Nanobody variants modelled against Wolbachia octanoyltransferase

The target was octanoyltransferase from Wolbachia pipientis wMel.

Target sequence: MTEWLISNQLIDYNCAVKSMEEKIQQIHNNSADELVWLLQHPPLYTAGISATADDIVEKLFPIYKTGRGGKHTYHGPGQRIIYLMLNLKKRNKCDIKLYIRDLSKWIINVLKQFNILGEFREDRIGIWVNHNGVEKKIAAFGIRLRKWVTYHGIALNVFPDLSHYKGIIPCGLQGYGVTSMEELGVKVPLSELDDILKKEFYKIF

Starting nanobody (VHH), numbered sequentially along the chain: QLQLVESGGGLVQAGGSMRLSCAASRNINNYYMGWHRQAPGKQRELVAKIILQYANYADSVKGRFTISRDNTKNTVYLQMNSLKVEDTAVYYCAAVYVGTRKDYWGQGTQVTVSS

Predicted structure:
Amino acid sequence: MTEWLISNQLIDYNCAVKSMEEKIQQIHNNSADELVWLLQHPPLYTAGISATADDIVEKLFPIYKTGRGGKHTYHGPGQRIIYLMLNLKKRNKCDIKLYIRDLSKWIINVLKQFNILGEFREDRIGIWVNHNGVEKKIAAFGIRLRKWVTYHGIALNVFPDLSHYKGIIPCGLQGYGVTSMEELGVKVPLSELDDILKKEFYKIF
Amino acid sequence: QLQLVESGGGLVQAGGSMRLSCAASRNINNYYMGWHRQAPGKQRELVAKIILQYANYADSVKGRFTISRDNTKNTVYLQMNSLKVEDTAVYYCAAVYVGTRKDYWGQGTQVTVSS
Repeated sequence: MTEWLISNQLIDYNCAVKSMEEKIQQIHNNSADELVWLLQHPPLYTAGISATADDIVEKLFPIYKTGRGGKHTYHGPGQRIIYLMLNLKKRNKCDIKLYIRDLSKWIINVLKQFNILGEFREDRIGIWVNHNGVEKKIAAFGIRLRKWVTYHGIALNVFPDLSHYKGIIPCGLQGYGVTSMEELGVKVPLSELDDILKKEFYKIF
Repeated sequence: QLQLVESGGGLVQAGGSMRLSCAASRNINNYYMGWHRQAPGKQRELVAKIILQYANYADSVKGRFTISRDNTKNTVYLQMNSLKVEDTAVYYCAAVYVGTRKDYWGQGTQVTVSS
């Protein structure tokens, strides 16, 4: 059984990480159900393993170091954070590549409900859209795993202030931009998106 | 639904200081609060914005203006120092709800900087 939690307040990044780490231990020990957690963060940057200080153009927001691969990314209001704590071993799906493809299919199906054609690219993890001939990222994946229980997840750009990405160097996004559902002309409240996220989830998971 | 009331505007000499206030009718933790200004014949522009403790500024006011909030009074402030004649404008308080992207605007308050 998969539980769903929707937080209406902005959630501190370190508090969210701590909560996920506690939950996945319980899920591993079969003392808790799987969880999908929908939230937003206050504005922040995260730095992955390959991030360097030269990648910071302007420190607009706090920077949190993480263990994920890659460089910097942005989180903030208007971006739907989707943290998934799923037991892949219990689901008999211990395959990271399959998990990423299932997440991609899920988000592509959700975007399709809003007439947005998203595509997955294996060489550039994330969900991409073609906007006026230019390929832009609309959702970022940051997947972590501990003993085949997942945590972290997906950052979907619904209506964030895209100018906030300017505080991090475009090295991870050089030659590629970011976009949002709002920039593509889709104005949707998070609650409406959340309903569709849940409906489409059960078609795949 | 959310009401915003600005106060504190008026006439000030160049080089002077002024503090604007924006009282919100409810808790502002889930709102991006901001100050915008519109000079005669110009488009409205963002001056400063704040969510929780995180503030950002337009380049033209960095180092001179400070946005802050008082959680207990649901109030946002704009402290304006080293005022210039080009800061003359109507200043509007704005709020954007993080769950829906809906915006709310105050009536505006006039700031006039004389030389």

All structures and binding effects described here came from computation, and none was measured.

In trial 1, with G99->S in CDR3, the binder roughly matched the starting design in predicted binding. Glycine and serine both made a backbone-to-backbone hydrogen bond with L190, in a target helix. Such a bond needs no side chain, which may explain the tolerance. The starting design remained the baseline, the best design so far, on which each trial was built.

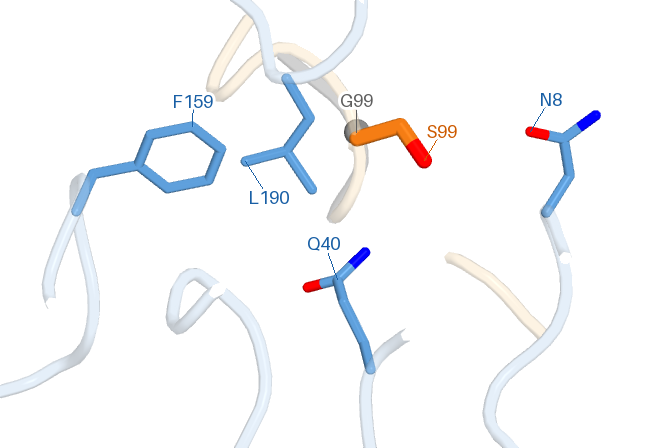
G99->S near target N8, Q40, F159 and L190, with the old residue in gray, the new in orange and target residues in blue. Only one of the repeated predictions is pictured each time, with dashes for its possible hydrogen bonds; the text follows the consensus of the predictions, so the two can differ.

In trial 2, with N56->T in CDR2 and G99->S together, the modelled complex seemed more tightly bound. T56 lay against target loop residue F61, as asparagine had, and S99 kept the backbone bond to target L190. Since G99->S alone had been neutral, the gain probably involved threonine, whose methyl group may suit an aromatic ring better than a polar amide does. Both changes entered the baseline.

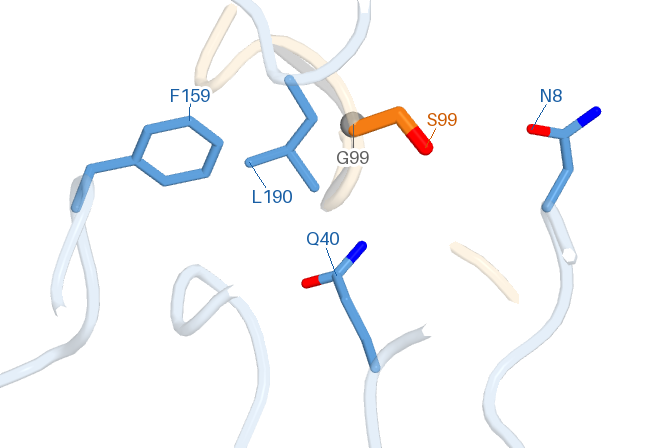
G99->S in trial 2, with target N8, Q40, F159 and L190.

In trial 3, the CDR2 change Y54->L sent predicted affinity sharply down. Y54 had rested against target loop residues P42, P43 and P62, whereas the leucine variant could not be placed reliably on the target. Aromatic faces stack well against proline rings, and a branched aliphatic side chain may have been a poor substitute.

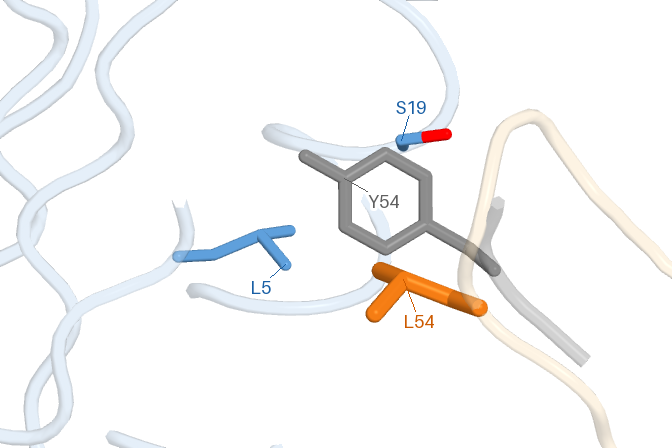
Y54->L with target L5 and S19, the old binder laid onto the new pose.

In trial 4, with Y32->V in CDR1, the binder probably underperformed the baseline in predicted binding. Y32 had touched both P77 in a target loop and H164 in a target helix. Valine kept only P77, presumably being too short to span the two. The hydrogen bond from binder N30 to the backbone of target N8 also disappeared, and the change was not kept.

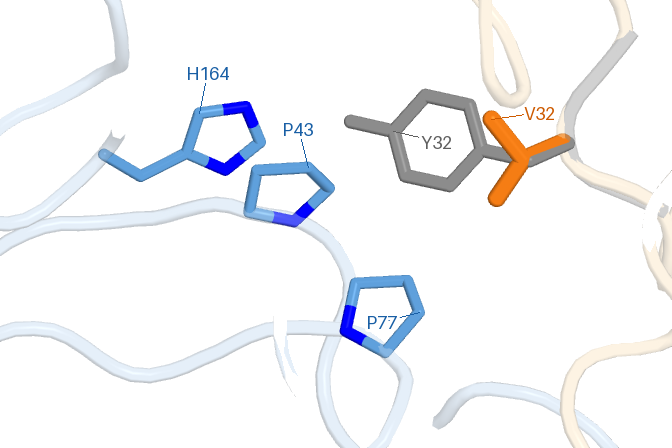
Y32->V beside target P43, P77 and H164.

In trial 5, with I51->M in CDR2, the modelled complex seemed far more loosely bound. Methionine met target L10 and P43 as isoleucine had, but the surrounding contacts shifted. Binder N30, L52 and Y54 lost contacts with target N8, L10 and P42, respectively, while binder Y32 gained target P43 and binder T56 gained target L60. The longer, unbranched side chain may have disturbed the seating of its neighbours.

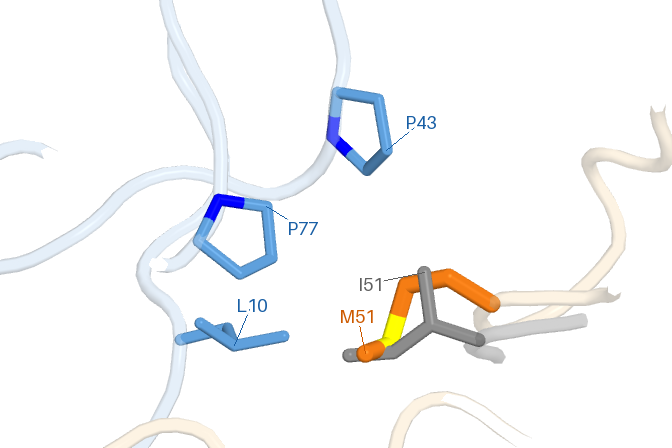
I51->M among target L10, P43 and P77.

In trial 6, N29->L in CDR1 and R101->E in CDR3 were together flagged as far down in predicted affinity. N29 had only grazed target L10, whereas R101 had lain against target F159 and E182 and formed a salt bridge with the latter. The variant had no dependable binding position. Repulsion between the new glutamate and target E182 was a plausible cause, although neither change was tested alone.

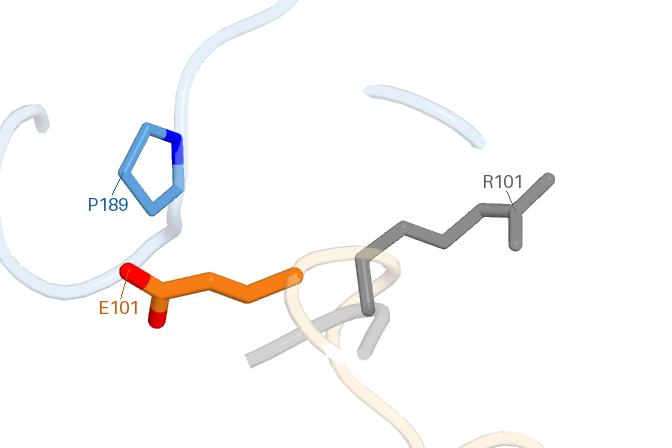
R101->E with target P189, the old binder superimposed on the new pose.

In trial 7, with Y54->I in place, the binder was predicted to fall far short of the baseline. The packing of tyrosine against target P42, P43 and P62 gave way to an uncertain placement of the whole binder. Isoleucine thus behaved like leucine, suggesting that hydrophobicity alone was insufficient at this CDR2 position.

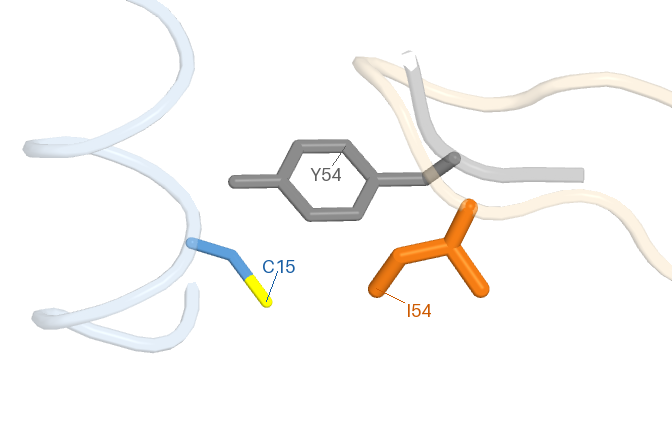
Y54->I with target C15, the old binder overlaid on the new pose.

In trial 8, with K49->Y in CDR2, the computed complex appeared much more loosely bound. K49 had formed a salt bridge with target D161 and had both hydrogen-bonded to and lain against target H164. With tyrosine, no well-defined arrangement emerged. A rigid, neutral ring cannot supply the charge of lysine, so the lost pairing with the aspartate, the added bulk or both may have been responsible.

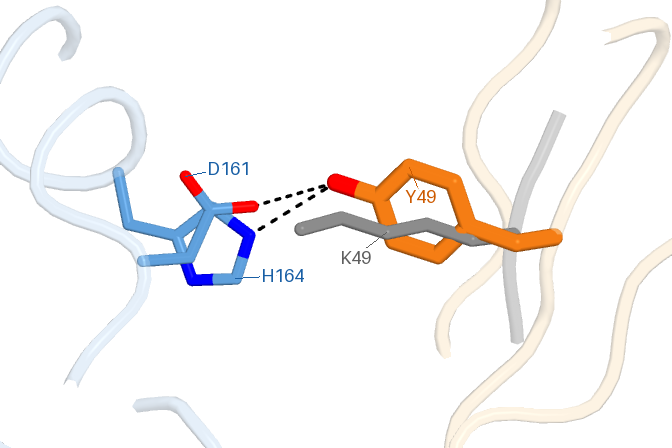
K49->Y with target D161 and H164.

In trial 9, the CDR3 changes T100->I and R101->H brought predicted affinity steeply down. I100 still met target P189. H101 stayed against target F159 and E182 and added a backbone hydrogen bond to target K187, but a hydrogen bond replaced the salt bridge to E182. Binder V98 also lost its bond and packing with target Q40, and binder K62 approached the like-charged target K166. Histidine, shorter and mostly neutral, may have replaced arginine poorly, but the two changes were not separated.

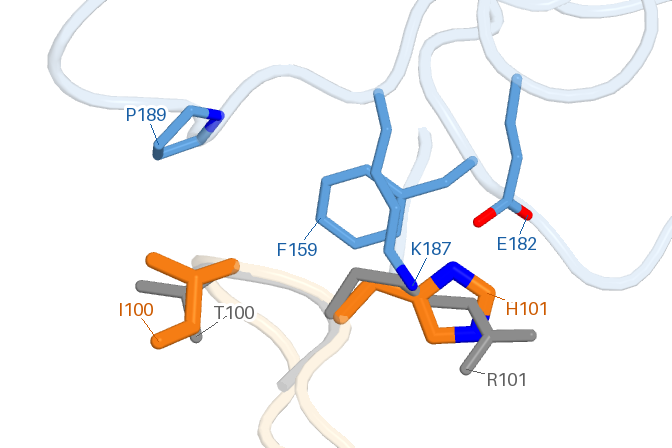
R101->H and T100->I with target F159, E182, K187 and P189.

In trial 10, with S99->I in CDR3, the binder probably trailed the baseline in predicted binding. Isoleucine preserved the backbone bond to target L190 and added packing against target N8. Elsewhere, binder K49 gained packing with target D161 but lost its hydrogen bond to target H164, and binder K62 again neared target K166. These shifts may have outweighed the added contact, and serine was retained.

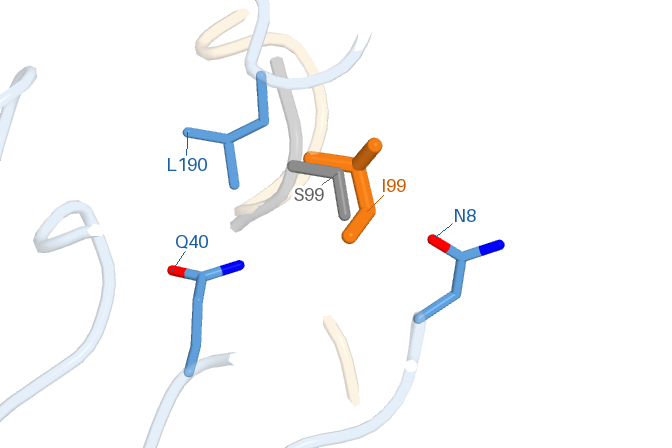
S99->I near target N8, Q40 and L190.

In trial 11, with K49->Y and Y54->M combined in CDR2, the modelled complex seemed far less tightly bound. The original residues had engaged target D161 and H164 and the proline patch, respectively, while the variant could not be positioned with any certainty. K49->Y had already produced such a result alone, so the trial said little about methionine at position 54.

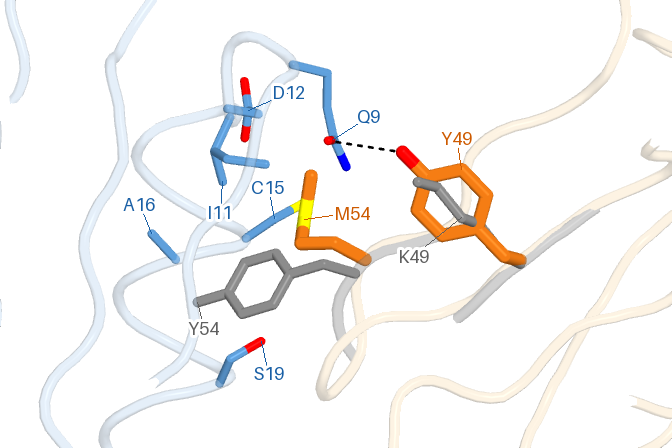
Y54->M and K49->Y with target Q9, I11, D12, C15, A16 and S19, the old binder laid onto the new pose.

In trial 12, the CDR1 changes N30->Y and Y32->I registered a large drop in predicted affinity. Position 30 traded its hydrogen bond to the backbone of target N8 for packing against target Q9. I32 only brushed target P77 and no longer reached target H164. In CDR2, L52 lost target L10 and Y54 lost target P42 and P43, although T56 gained target L60. Redistributing bulk in one loop apparently unsettled the next, but neither change could be singled out.

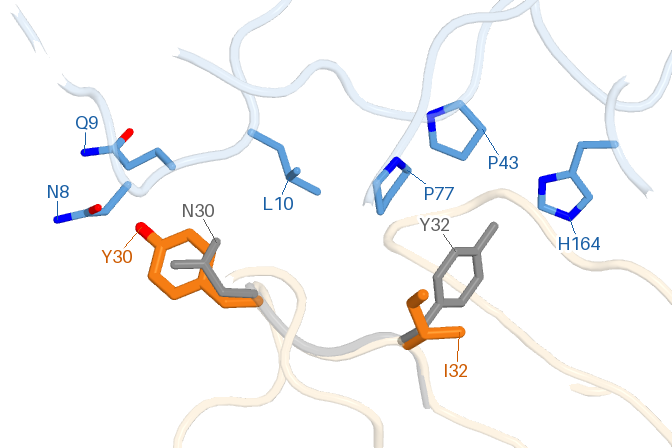
N30->Y and Y32->I with target N8, Q9, L10, P43, P77 and H164.

In trial 13, with Y54->F in place, the binder was predicted to underperform the baseline by a wide margin. It adopted a different pose, in which F54 lay against target L5, S19, K23, L35 and W37 instead of the prolines. Phenylalanine lacks only the hydroxyl of tyrosine, so that group appeared to matter along with the ring. No hydrogen bond had been identified for it, however, and the contacts did not explain its importance.

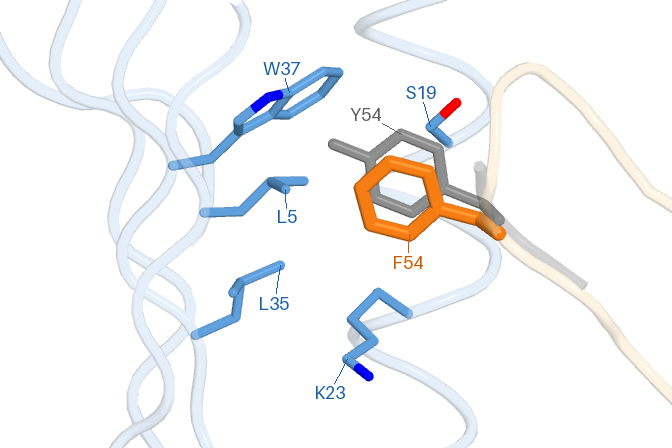
Y54->F with target L5, S19, K23, L35 and W37, the old binder superimposed on the new pose.

In trial 14, with Y32->N in CDR1, the computed complex seemed much more weakly held. Where tyrosine had bridged target P77 and H164, asparagine left the binder without a reliable placement. Taken with the valine and isoleucine variants, this suggested that the site favored the reach and broad face of a ring, neither of which a small polar amide offers.

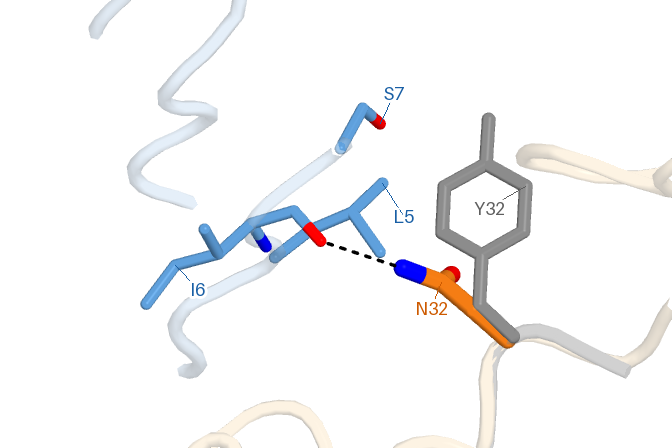
Y32->N with target L5, I6 and S7, the old binder overlaid on the new pose.

In trial 15, S99->G and R101->G in CDR3 moved predicted affinity down. G99 maintained the backbone bond to target L190, but G101 lost the salt bridge and packing with target E182 and scarcely reached target F159. Binder T100 also came away from target P189. Because glycine and serine had been interchangeable at position 99 in trial 1, removal of the arginine was the likelier cause.

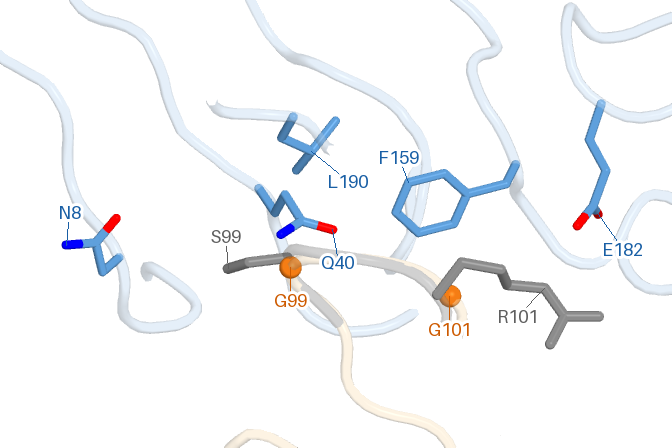
S99->G and R101->G with target N8, Q40, F159, E182 and L190.

In trial 16, with N30->T in CDR1, the binder slightly outperformed the baseline in predicted binding. Threonine gave up the hydrogen bond to the backbone of target N8 and made only glancing contact with target N8 and Q9. The contacts did not account for the gain, but they implied that this bond was dispensable. N30->T joined N56->T and G99->S in the baseline.

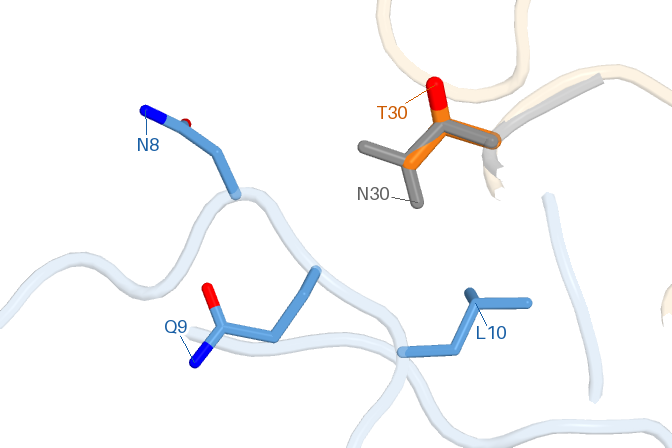
N30->T beside target N8, Q9 and L10.

In trial 17, with Y97->D in CDR3, the modelled complex seemed more tightly bound. Y97 had made no consistent contact with the target, and D97 only skimmed target F159, so direct contacts offered no explanation. An indirect effect on the shape or charge of the loop was possible. The change was carried into the baseline.

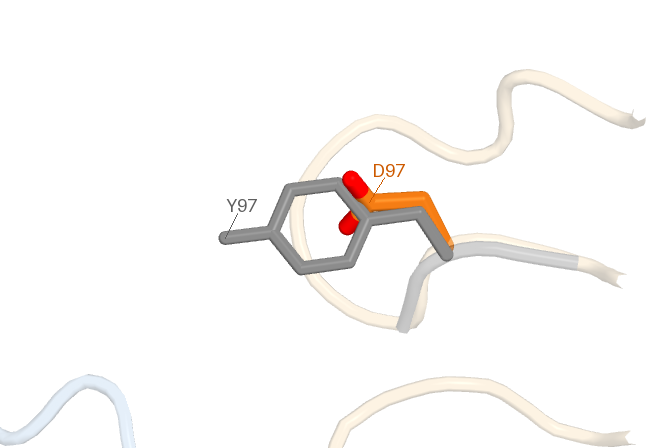
Y97->D, with no target residue close enough to be drawn.

In trial 18, the CDR3 change V98->T nudged predicted affinity slightly down. Threonine kept the backbone hydrogen bond to target Q40 and the contact with target P77, but lost the packing against Q40. The two side chains have nearly the same shape, so the small cost probably came from putting a hydroxyl where a methyl group had fitted. Valine was retained.

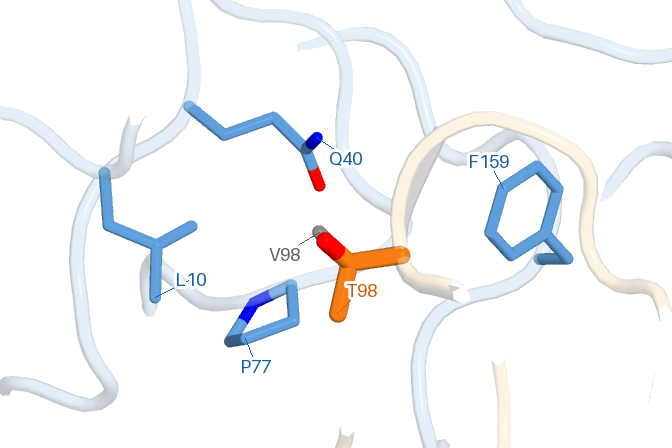
V98->T among target L10, Q40, P77 and F159.

In trial 19, with T100->F in CDR3, the binder fell far below the baseline in predicted binding. Threonine had sat against target loop residue P189, whereas phenylalanine made only marginal contact with target P189 and S191. Binder Y54 gained a contact with target F61, which did not compensate. The ring may have been too large to settle where threonine had, and the change was not kept.

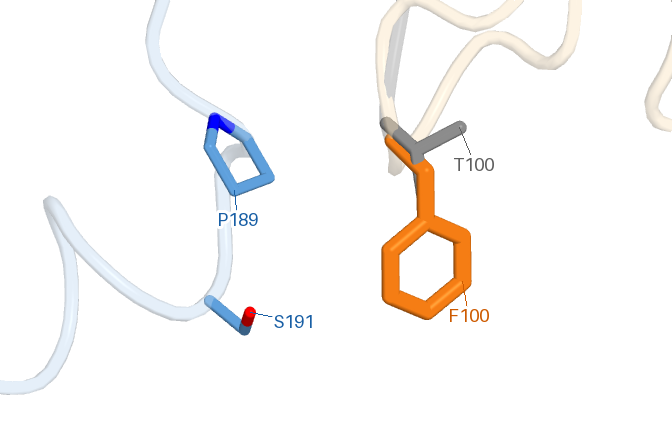
T100->F near target P189 and S191.

The best design overall was that of trial 17, which carried N30->T, N56->T, Y97->D and G99->S. It was predicted to bind far better than the starting design, and its interface was modelled with confidence.

Final sequence: QLQLVESGGGLVQAGGSMRLSCAASRNINTYYMGWHRQAPGKQRELVAKIILQYATYADSVKGRFTISRDNTKNTVYLQMNSLKVEDTAVYYCAAVDVSTRKDYWGQGTQVTVSS

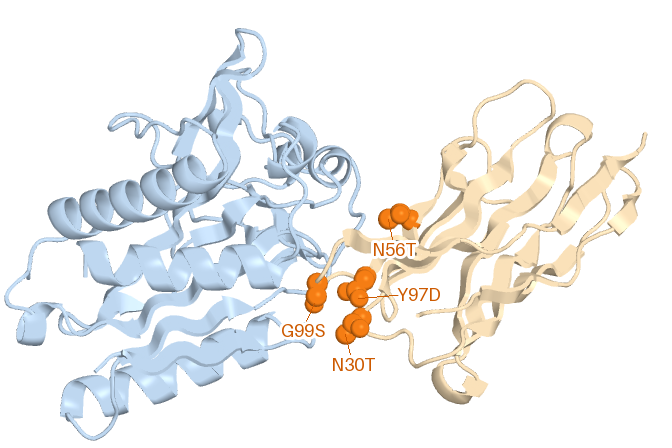
The whole final complex, with the target in pale blue, the binder in pale orange and side chains that differ from the start as orange spheres.

Overall, the predictions favored a binder that covered the proline-rich loops of the target with well-fitted side chains and paired its acidic residues with basic ones. In CDR2, this meant tyrosine at 54 against target P42, P43 and P62, isoleucine at 51 against target L10, P43 and P77, lysine at 49 for target D161 and H164, and probably threonine at 56 against target F61. In CDR1, it meant tyrosine at 32 across target P77 and H164. In CDR3, it meant nonpolar valine at 98 beside target Q40 and P77, a small residue at 99 bonded through its backbone to target L190, compact threonine at 100 on target P189, and arginine at 101 for target F159 and E182. Binder L52, against target L10 and P42, and framework K62, paired with target E58, also lay in the interface but were never varied.

The predictions disfavored replacing either interface tyrosine, even with phenylalanine at 54, removing the positive charge at 49 or 101, and introducing methionine at 51 or a large ring at 100. They favored keeping those anchors and placing small polar or acidic residues at positions with limited target contact, as with binder T30, T56 and D97.